Biochemist: The target is the bacterial serine/threonine-protein kinase pkn1: MNSITRSLRIALALASAVAGRCEAVDASVGMQSIPTGAYVPVQRSTQDPESVPVAAFRLDERPVTNADFLAFVTAVPKWRRSAVSPLFADASYLGHWAGDLEPGARAPADAPVVRVSWFAARAYARWAGKRLPTTAEWELAAAAGYTTPAGKNEPAFNRDLYAWLARPVPDILPSVATARATLHGVRGLHGLVWEWVDDFNTAMVTGESRADTGLERDLFCGAGAAGAKDTSDYAAFMRSALRSSLQANNTTTSLGFRCASSLP

The starting nanobody, numbered sequentially along its chain, is: EVQLVESGGGLVQPGGSLRLSCTASGMTFFLINMGWYRQAPGNQRELAATIIIPDTPEYADSVKGRFTISRDKNTVYLQMNSLKPEDTAVYYCHLKYYDLSIELNEYWGQGTQVTVSS

Folding the sequences together gives this model.
Amino acid sequence: MNSITRSLRIALALASAVAGRCEAVDASVGMQSIPTGAYVPVQRSTQDPESVPVAAFRLDERPVTNADFLAFVTAVPKWRRSAVSPLFADASYLGHWAGDLEPGARAPADAPVVRVSWFAARAYARWAGKRLPTTAEWELAAAAGYTTPAGKNEPAFNRDLYAWLARPVPDILPSVATARATLHGVRGLHGLVWEWVDDFNTAMVTGESRADTGLERDLFCGAGAAGAKDTSDYAAFMRSALRSSLQANNTTTSLGFRCASSLP
Amino acid sequence: EVQLVESGGGLVQPGGSLRLSCTASGMTFFLINMGWYRQAPGNQRELAATIIIPDTPEYADSVKGRFTISRDKNTVYLQMNSLKPEDTAVYYCHLKYYDLSIELNEYWGQGTQVTVSS
């Protein structure tokens, strides 16, 4: 089977999804159910509640891949690298792709798509009949370990998280299939790429951000500003702070996304 | 840009003790680990001790029970007890961190000589 035949089959399947809801049934097979739970925010001090309730929802089993994103930019020309407005994606948008419709060798078909903005990720999600997860949804899902709801209590989970955090981003990202599944069957929330959430710009240290000089010192030192006891708690603090540092049009070599949907 | 200030070291008799310190300063970043590697003449650089942030120490087998690493904010200390001649090396402060561009970086100090001899 040659690349032209494969490309046409992918395009036809996605065109069907764009044209109707037939692909929505198939797309739901690639999502996992996350049961009702609670998100415990990373808190330094505040009147914020101890936990945020999270209704059950669906989350993509794995990050959106280059093949998935290729189908999107094929169907929606304004999101092609050469066509995107700088208001919606900075100059490095899909910069590792070989061309507008050619991810190329540096962007394998089954690897996570990166160098995408929040705007592009949201547009993809809407095009796919989905949405971006909220911070609370993402963090609830990411709290699950391999065998229990609390991955932070699993030594293997913490070890794998540290190993990923301490490893340089590879020039060519691995297949999404290499990521181990959590209890809920979700892969690569940790260990592949950093991921956009819908409300990234509102999740930061809110109650005491009137003067963020202390936050800058804590970020500098990696100190126990969040009272972190282990790598999992510290990683959550890092995600909160990094989210607050992003602009919606930013693109980075290690920032991708996955989609969520609400239950009917 | 990260700046490292290393101190401690020197000459000590076998069985003696030394304390190294390393302070990181500079731009805003998230430490992943911080600690010490050592290199004896003619040998490859090897891990001695590191702290995985927030406070999980890891040690090379050759120093377990004798060395203790600790952290106070952006400063790490290596307490070296029961020193042996084979501990003689240049000790390099080393850290890995993420900057706000979500890029993993690592940085090496200039090194501190530790000599254990009678």
């Amino acid at each position: 089977m040659n690349s032209i035949t494969r490309s046409l089959r992918i395009a036809l399947a996605l065109a069907s999804a764009v044209a109707g809801r037939c692909e929505a049934v198939d797309a739901s097979v690639g999502m996992q159910s996350i049961p009702t739970g609670a998100y415990v925010p990373v808190q330094r001090s505040t009147q914020d509640p101890e936990s945020v309730p999270v209704a059950a929802f669906r989350l993509d089993e794995r990050p959106v891949t280059n093949a998935d994103f290729l189908a999107f930019v094929t169907a929606v020309p304004k999101w092609r690298r050469s066509a995107v407005s700088p208001l919606f994606a900075d100059a490095s948008y899909l910069g590792h792709w070989a061309g507008d419709l050619e991810p190329g060798a540096r962007a394998p078909a089954d690897a996570p798509v990166v160098r995408v903005s929040w705007f592009a990720a949201r547009a993809y999600a809407r095009w796919a009949g989905k949405r971006l997860p909220t911070t609370a949804e993402w963090e609830l899902a990411a709290a699950a370990g391999y065998t229990t709801p609390a991955g932070k209590n699993e030594p293997a989970f913490n070890r794998d998280l540290y190993a990923w955090l301490a490893r340089p981003v590879p020039d060519i990202l691995p297949s999404v299939a290499t990521a181990r599944a959590t209890l809920h069957g979700v892969r690569g929330l940790h260990g592949l790429v950093w991921e956009w959430v819908d409300d990234f710009n509102t999740a930061m240290v809110t109650g005491e951000s009137r003067a963020d000089t202390g936050l800058e010192r804590d970020l500098f030192c990696g100190a126990g500003a969040a009272g972190a006891k282990d790598t999992s708690d510290y990683a959550a603090f890092m995600r909160s702070a990094l989210r607050s540092s992003l602009q919606a049009n930013n693109t980075t070599t290690s920032l991708g996304f996955r989609c969520a949907s609400s239950l009917p | 840009e990260v700046q490292l200030v290393e101190s401690g070291g020197g000459l000590v008799q076998p069985g003696g003790s030394l304390r190294l310190s390393c302070t990181a300063s500079g731009m805003t970043f998230f430490l992943i680990n911080m600690g010490w590697y050592r290199q004896a003449p003619g040998n490859q650089r090897e891990l001695a001790a590191t702290i995985i942030i927030p406070d999980t120490p890891e040690y090379a087998d050759s120093v377990k029970g004798r060395f203790t690493i600790s952290r106070d904010k952006n400063t790490v200390y290596l307490q070296m007890n029961s020193l042996k001649p084979e501990d003689t090396a240049v000790y390099y402060c080393h850290l890995k961190y993420y900057d706000l561009s979500i890029e993993l970086n690592e940085y090496w100090g200039q090194g501190t000589q530790v000599t254990v001899s009678s």

Structural biologist: Every structure and outcome here is a computed prediction, with nothing measured experimentally.

Biochemist: The first trial changes binder F to L at position 30 in CDR1 and P to R at position 54 in CDR2. F30 rests against target L219, F237, M238, A241 and L242, and P54 against A228 and D230. Would the complex be more or less stable?

Structural biologist: Far less stable, by prediction. No reliable binding arrangement emerges. Leucine may underfill the hydrophobic patch, or arginine may crowd its site, but the effects can't be separated.

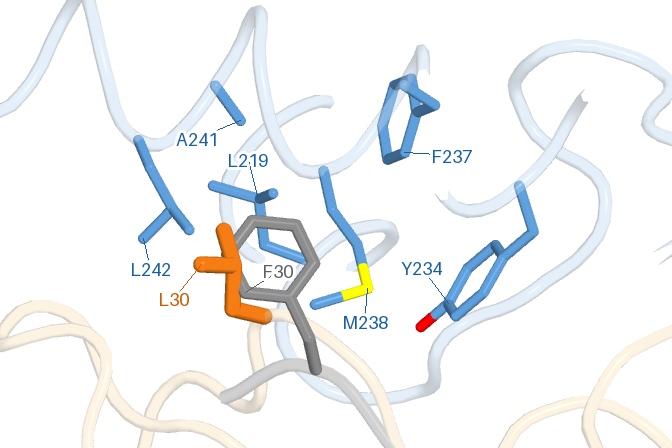
F to L at position 30, overlaid on the earlier pose near target F237, M238 and A241, with the old side chain gray, the new orange and target residues blue. These views use one predicted model apiece and draw its polar contacts as dashes; the description keeps to bonds found in a majority of the models.

Biochemist: Would P to H at position 54 alone, beside target A228 and D230, help or hurt?

Structural biologist: It is predicted to hurt, and the binder's placement becomes uncertain. Histidine may be too bulky beside this target loop.

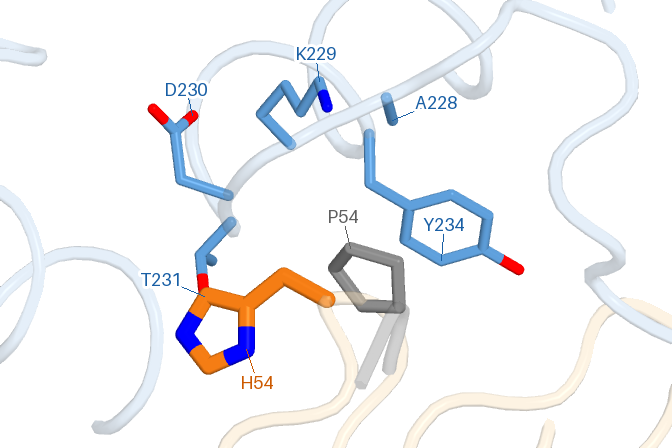
P to H at position 54, overlaid on the earlier pose near target A228 and D230.

Biochemist: In CDR1, take T to V at position 28 and L to I at position 31. T28 touches target L219, and L31 makes a backbone hydrogen bond to target Y234. Does the grip weaken or strengthen?

Structural biologist: The modelled grip strengthens, making this the running best. V28 forms a backbone-to-backbone hydrogen bond with target G222, I31 keeps the Y234 bond, and binder I53 gains packing and a backbone bond with target T231, though some contacts elsewhere go. The loops may sit better, but neither substitution can be credited alone.

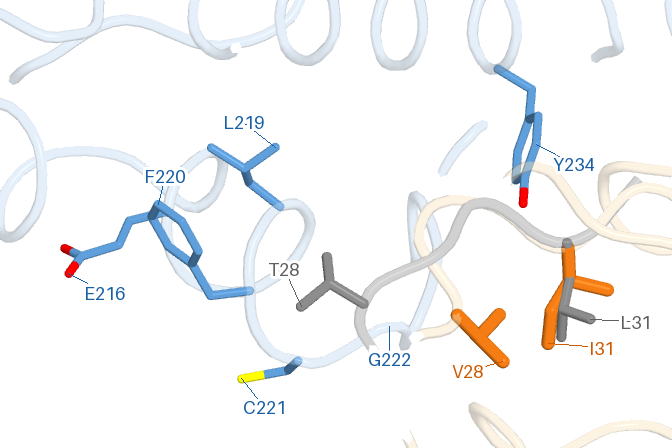
T to V at position 28 and L to I at position 31, with target L219, G222 and Y234.

Biochemist: Next come I to L at positions 52 and 53, and P to G at position 54. Both isoleucines touch target Y162, I53 also meets T231 and Y234, and P54 meets A228 and D230. Could these give a tighter hold?

Structural biologist: No, the expected hold is far looser, with no dependable pose. Changing side-chain branching while adding glycine's flexibility may disturb CDR2's shape.

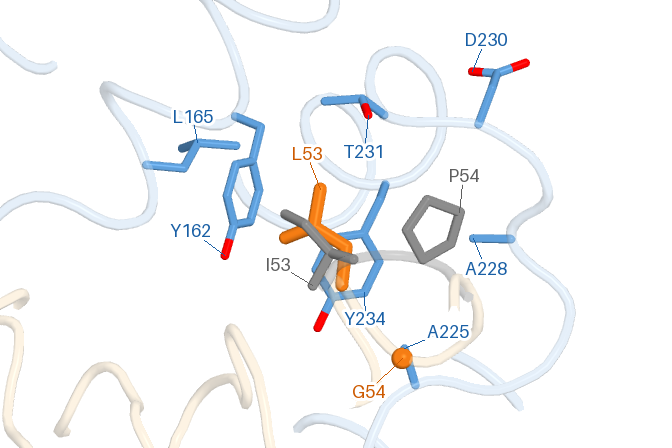
I to L at position 53 and P to G at position 54, near target Y162, D230 and Y234.

Biochemist: Now pair P to G at position 54 with I to P at position 31, whose backbone bonds to target Y234. Is that a stronger binder than the running best?

Structural biologist: No, it is predicted to be about equivalent, and isn't kept. The binder shifts, leaving P31 grazing target Y234 and G54 grazing Y162. Binder F29 takes up contacts with target Y234 and F237 that F30 loses, which may compensate. So position 54 can do without proline, at least in this pairing.

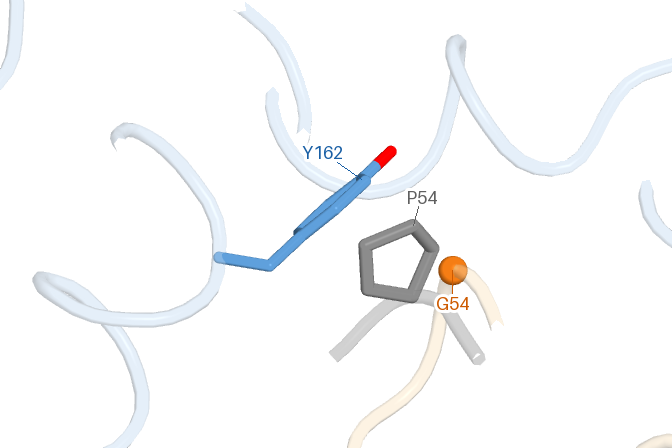
P to G at position 54 near target Y162, with the old binder overlaid on the new pose.

Biochemist: Binder I32 lies against target Y162, L165, A166 and M238. With I to S at position 32, would the complex be more or less stable?

Structural biologist: Much less stable in the prediction, which finds no convincing pose. Isoleucine bridges hydrophobic faces of neighboring target helices, and small, polar serine probably cannot fill that space.

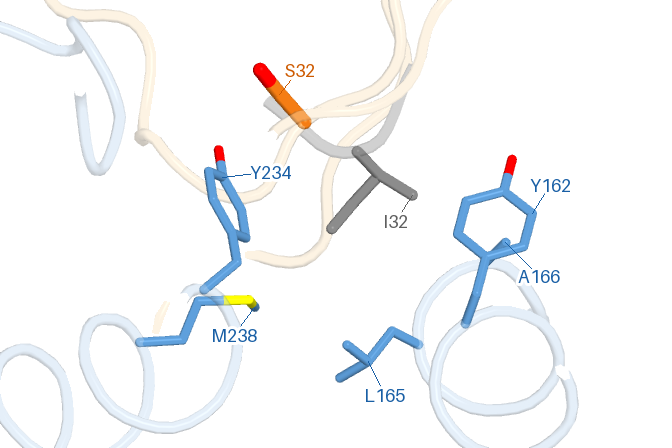
I to S at position 32, overlaid on the earlier pose near target Y162, L165 and M238.

Biochemist: Consider F to L at positions 29 and 30, with I to V at position 31. F29 touches target L219 and A241, F30 covers G224, Y234, F237, M238 and A241, and I31 bonds to Y234. Help or hurt?

Structural biologist: They are computed to hurt badly, leaving the pose unresolved. Every side chain involved shrinks, so lost hydrophobic packing is plausible, without implicating any single substitution.

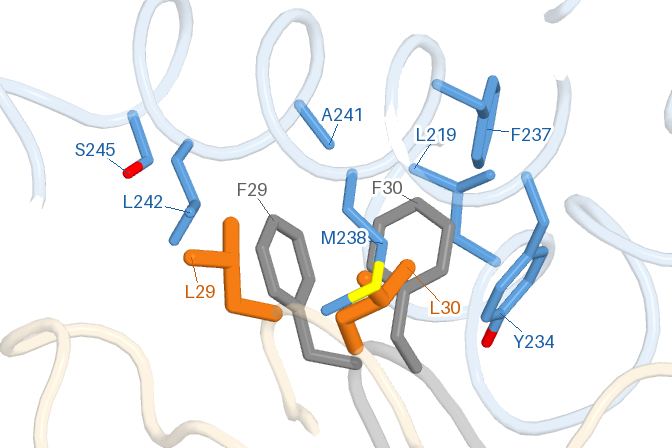
F to L at positions 29 and 30, near target L219, F237 and A241.

Biochemist: What about F to L at position 29, F to A at position 30 and, in CDR3, Y to V at position 98? Y98 hydrogen-bonds to the backbone of target L165 and touches W194 and M238. Does the grip weaken or strengthen?

Structural biologist: The predicted grip weakens greatly, and no trustworthy complex forms. Removing these aromatic rings probably strips away packing, and valine's side chain cannot hydrogen-bond.

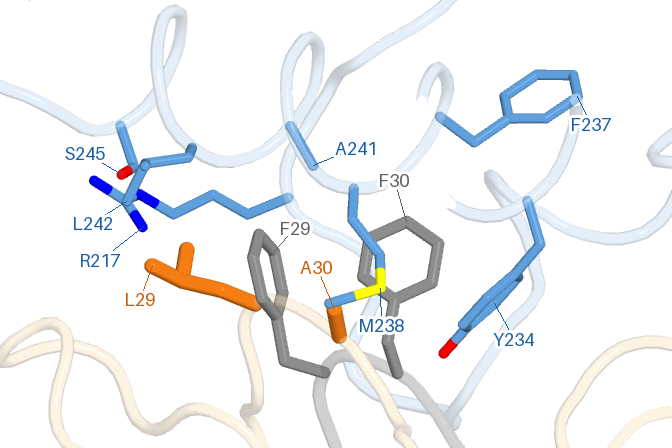
F to L at position 29 and F to A at position 30, near target Y234, F237 and M238.

Biochemist: Could F to M at position 30 alone, on the target patch around F237, give a tighter hold?

Structural biologist: No, a far looser one is predicted. M30 still meets target Y234, F237 and M238, but not G224 or A241. Binder I53 also loses target T231, and binder Y98 loses W194. Hydrophobicity alone seems insufficient; the flat, rigid ring probably matters.

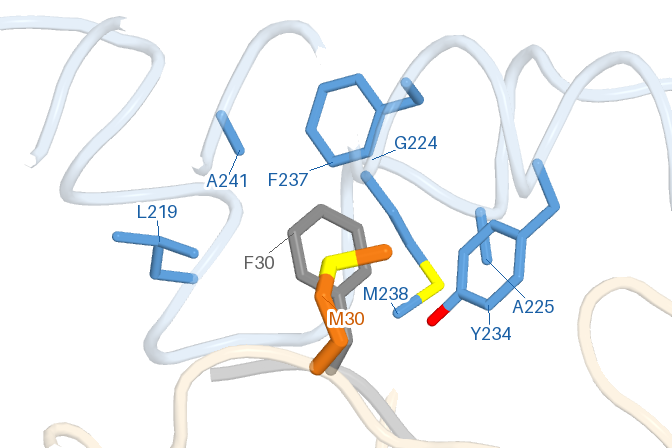
F to M at position 30, near target Y234, F237, M238 and A241.

Biochemist: Is the variant with Y replacing P at position 54, next to target A228 and D230, stronger than the running best?

Structural biologist: No, it is predicted to be much weaker, with no settled placement. Together with histidine and glycine, this suggests the site accepts small residues more readily than bulky ones.

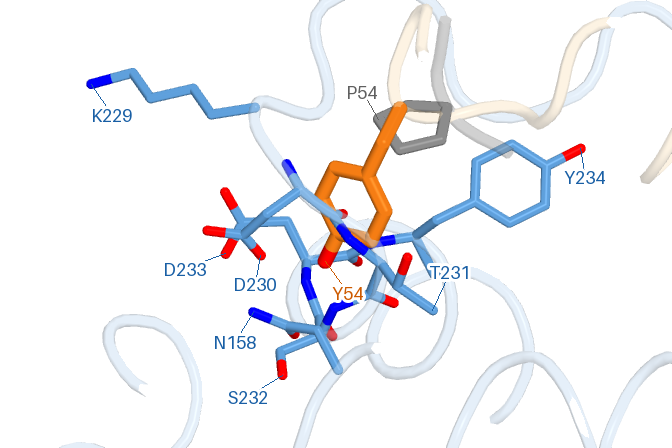
P to Y at position 54, overlaid on the earlier pose near target K229, D230 and T231.

Biochemist: Take Y to R at position 98, where tyrosine bonds to target L165 and touches W194 and M238. Would the complex be more or less stable?

Structural biologist: More stable, as modelled, and this becomes the running best. R98 hydrogen-bonds to the backbone of both target L165 and R167, while lying against L165 and W194. Arginine's hydrogen-bond donors likely suit the exposed carbonyls at this helix end, outweighing losses such as binder I53's bond to target T231.

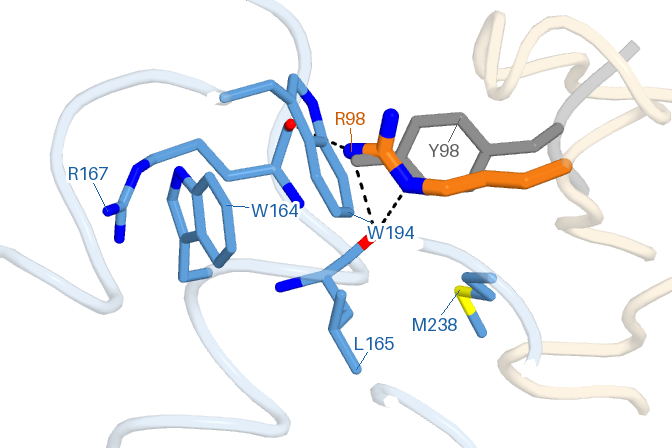
Y to R at position 98, with target L165, R167 and W194.

Biochemist: Next are F to A at position 30, I to Y at position 32 and S to N at position 101. F30 and I32 occupy their hydrophobic sites on either side of target M238, while S101 in CDR3 brushes target L242 and S245. Help or hurt?

Structural biologist: The prediction says they hurt severely, and offers no credible pose. Alanine may leave a cavity and tyrosine may crowd its site; asparagine's part is unknown.

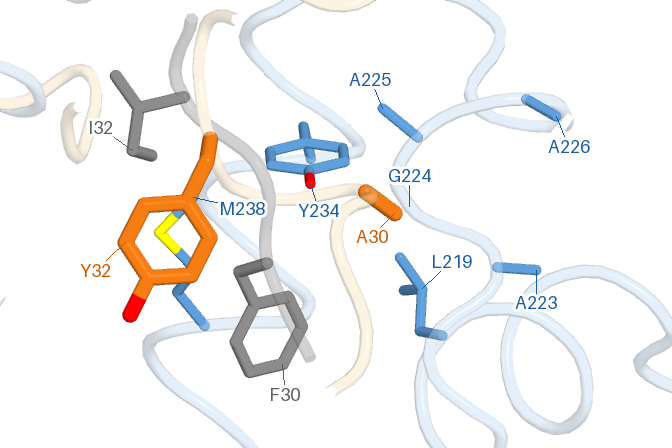
F to A at position 30 and I to Y at position 32, overlaid on the earlier pose near target L219, Y234 and M238.

Biochemist: In CDR3, take L to R at position 100, I to V at position 102 and L to F at position 104. L100 skims target A241, L242 and S245; I102 meets W194, M238 and L242; L104 meets R167 and P168. Does the grip weaken or strengthen?

Structural biologist: It is expected to strengthen, and all these substitutions enter the running best. R100 remains peripheral, also brushing target A211, and V102 keeps isoleucine's partners. F104 adds target A166, as does binder K96. Snugger packing there could explain the gain, but no substitution is isolated.

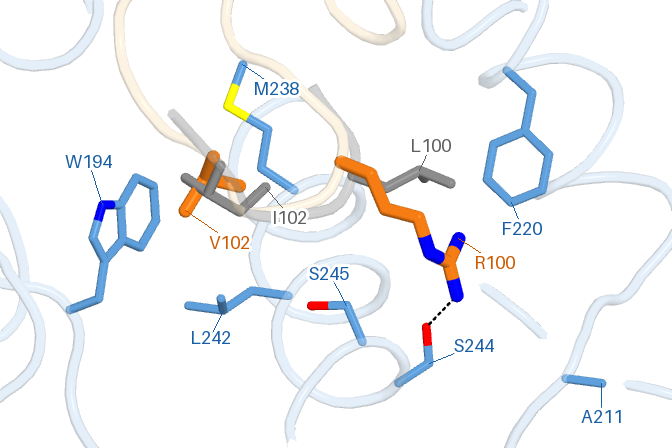
L to R at position 100 and I to V at position 102, near target W194, A211 and L242.

Biochemist: Could F to Y at position 30, with R to M at position 100, give a tighter hold? F30 touches target L219, Y234, F237, M238 and A241, while R100 only skims the surface.

Structural biologist: No, the computed hold is far looser. Y30 retains only target M238, and M100 settles against A241. Binder I32 loses target M238, and binder R98 loses W194. The hydroxyl may suit the hydrophobic site poorly, though methionine could contribute.

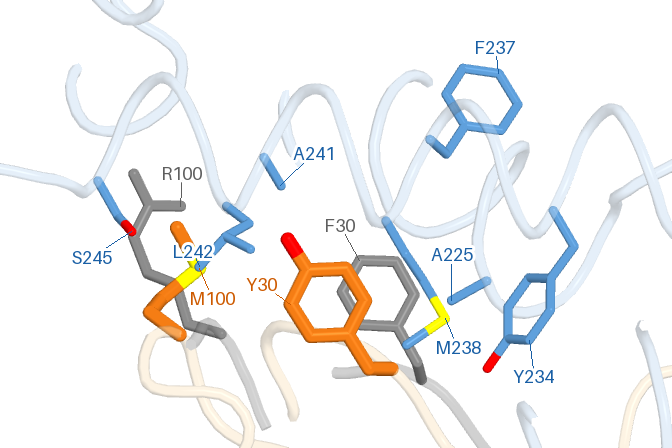
F to Y at position 30 and R to M at position 100, near target F237, M238 and A241.

Biochemist: Binder V102 sits against target W194, M238 and L242. Does V to Y at position 102 make a stronger binder than the running best?

Structural biologist: No, a far weaker one by prediction. Y102 keeps those partners and even hydrogen-bonds to the backbone of M238 and L242. However, binder K96 loses its bond and packing with target A166, and binder I53 loses Y162. The large ring may push the binder out of position.

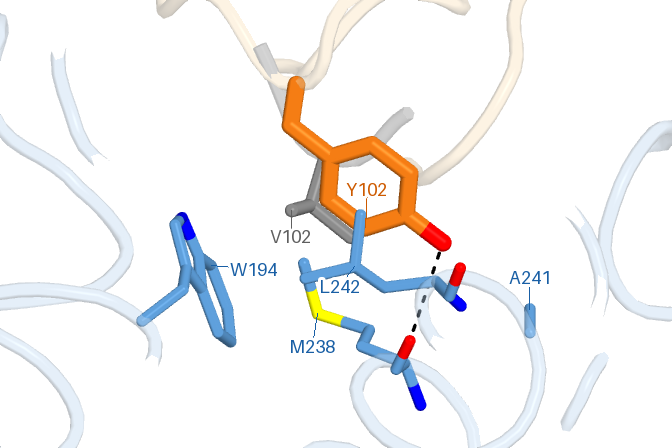
V to Y at position 102, with target W194, M238 and L242.

Biochemist: With V to L at position 102 and F to L at position 104, where F104 covers target A166, R167 and P168, would the complex be more or less stable?

Structural biologist: Far less stable, in the model. L104 keeps those contacts, but L102 loses target M238 and the binder shifts, breaking binder K96's bond to target A166. Since earlier designs accommodate L104, leucine's shape at 102 is the likelier cause, though that is an inference.

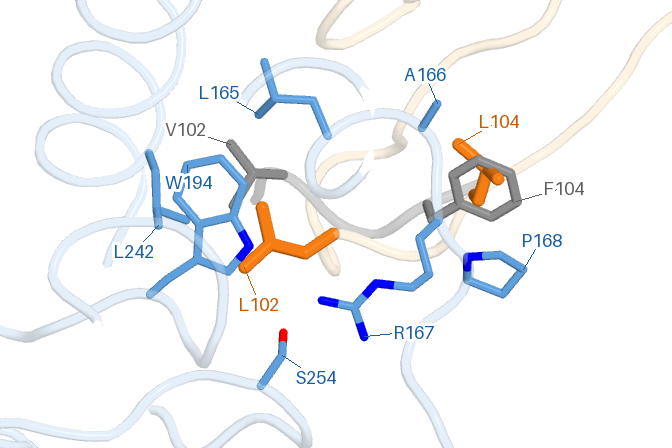
V to L at position 102 and F to L at position 104, near target P168, W194 and L242.

Biochemist: Binder E103 lightly touches target T252, T253 and S254. Would E to D at position 103 help or hurt?

Structural biologist: It is predicted to hurt greatly. D103 brushes only S254, while binder I32, I53 and K96 lose packing with target M238, Y162 and A166, respectively. Position 103's own faint contacts don't explain so large a drop.

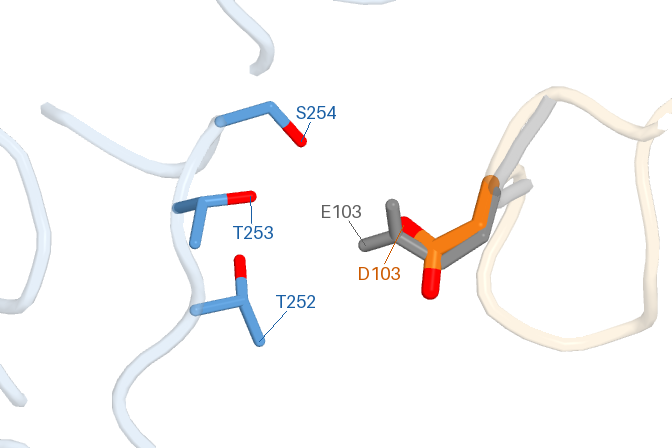
E to D at position 103, with target T252, T253 and S254.

Biochemist: Which design is best overall?

Structural biologist: The one carrying V28, I31, R98, R100, V102 and F104. It is predicted to bind far better than the start, with a confidently modelled interface. Its sequence is: EVQLVESGGGLVQPGGSLRLSCTASGMVFFIINMGWYRQAPGNQRELAATIIIPDTPEYADSVKGRFTISRDKNTVYLQMNSLKPEDTAVYYCHLKYRDRSVEFNEYWGQGTQVTVSS

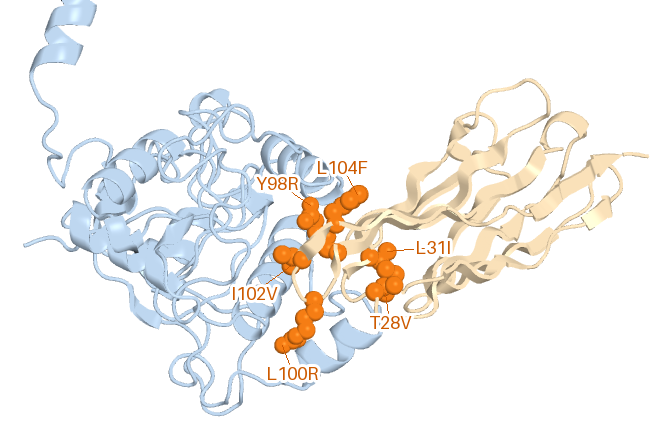
The whole final complex, with the target pale blue, the binder pale orange and side chains differing from the start as orange spheres.

Biochemist: What does this target want from a binder?

Structural biologist: The predictions favor closely fitted hydrophobic side chains on its helices: phenylalanine at binder position 30 against target Y234, F237 and M238, isoleucine at 32 between Y162 and M238, and valine or isoleucine at 102 against W194 and L242. Binder F29, I52, I53 and F104 supply the surrounding packing.

They also favor hydrogen bonds to the target backbone around L165 to R167, from binder K96 and especially arginine at 98. The best design additionally bonds binder N33 to target Y162, and the backbone of binder I31 to target Y234.

They argue against replacing F30, putting a small polar residue at 32, adding bulk at 54 or 102, and shortening E103. Extra hydrogen bonds appear not to help when they cost the fit elsewhere.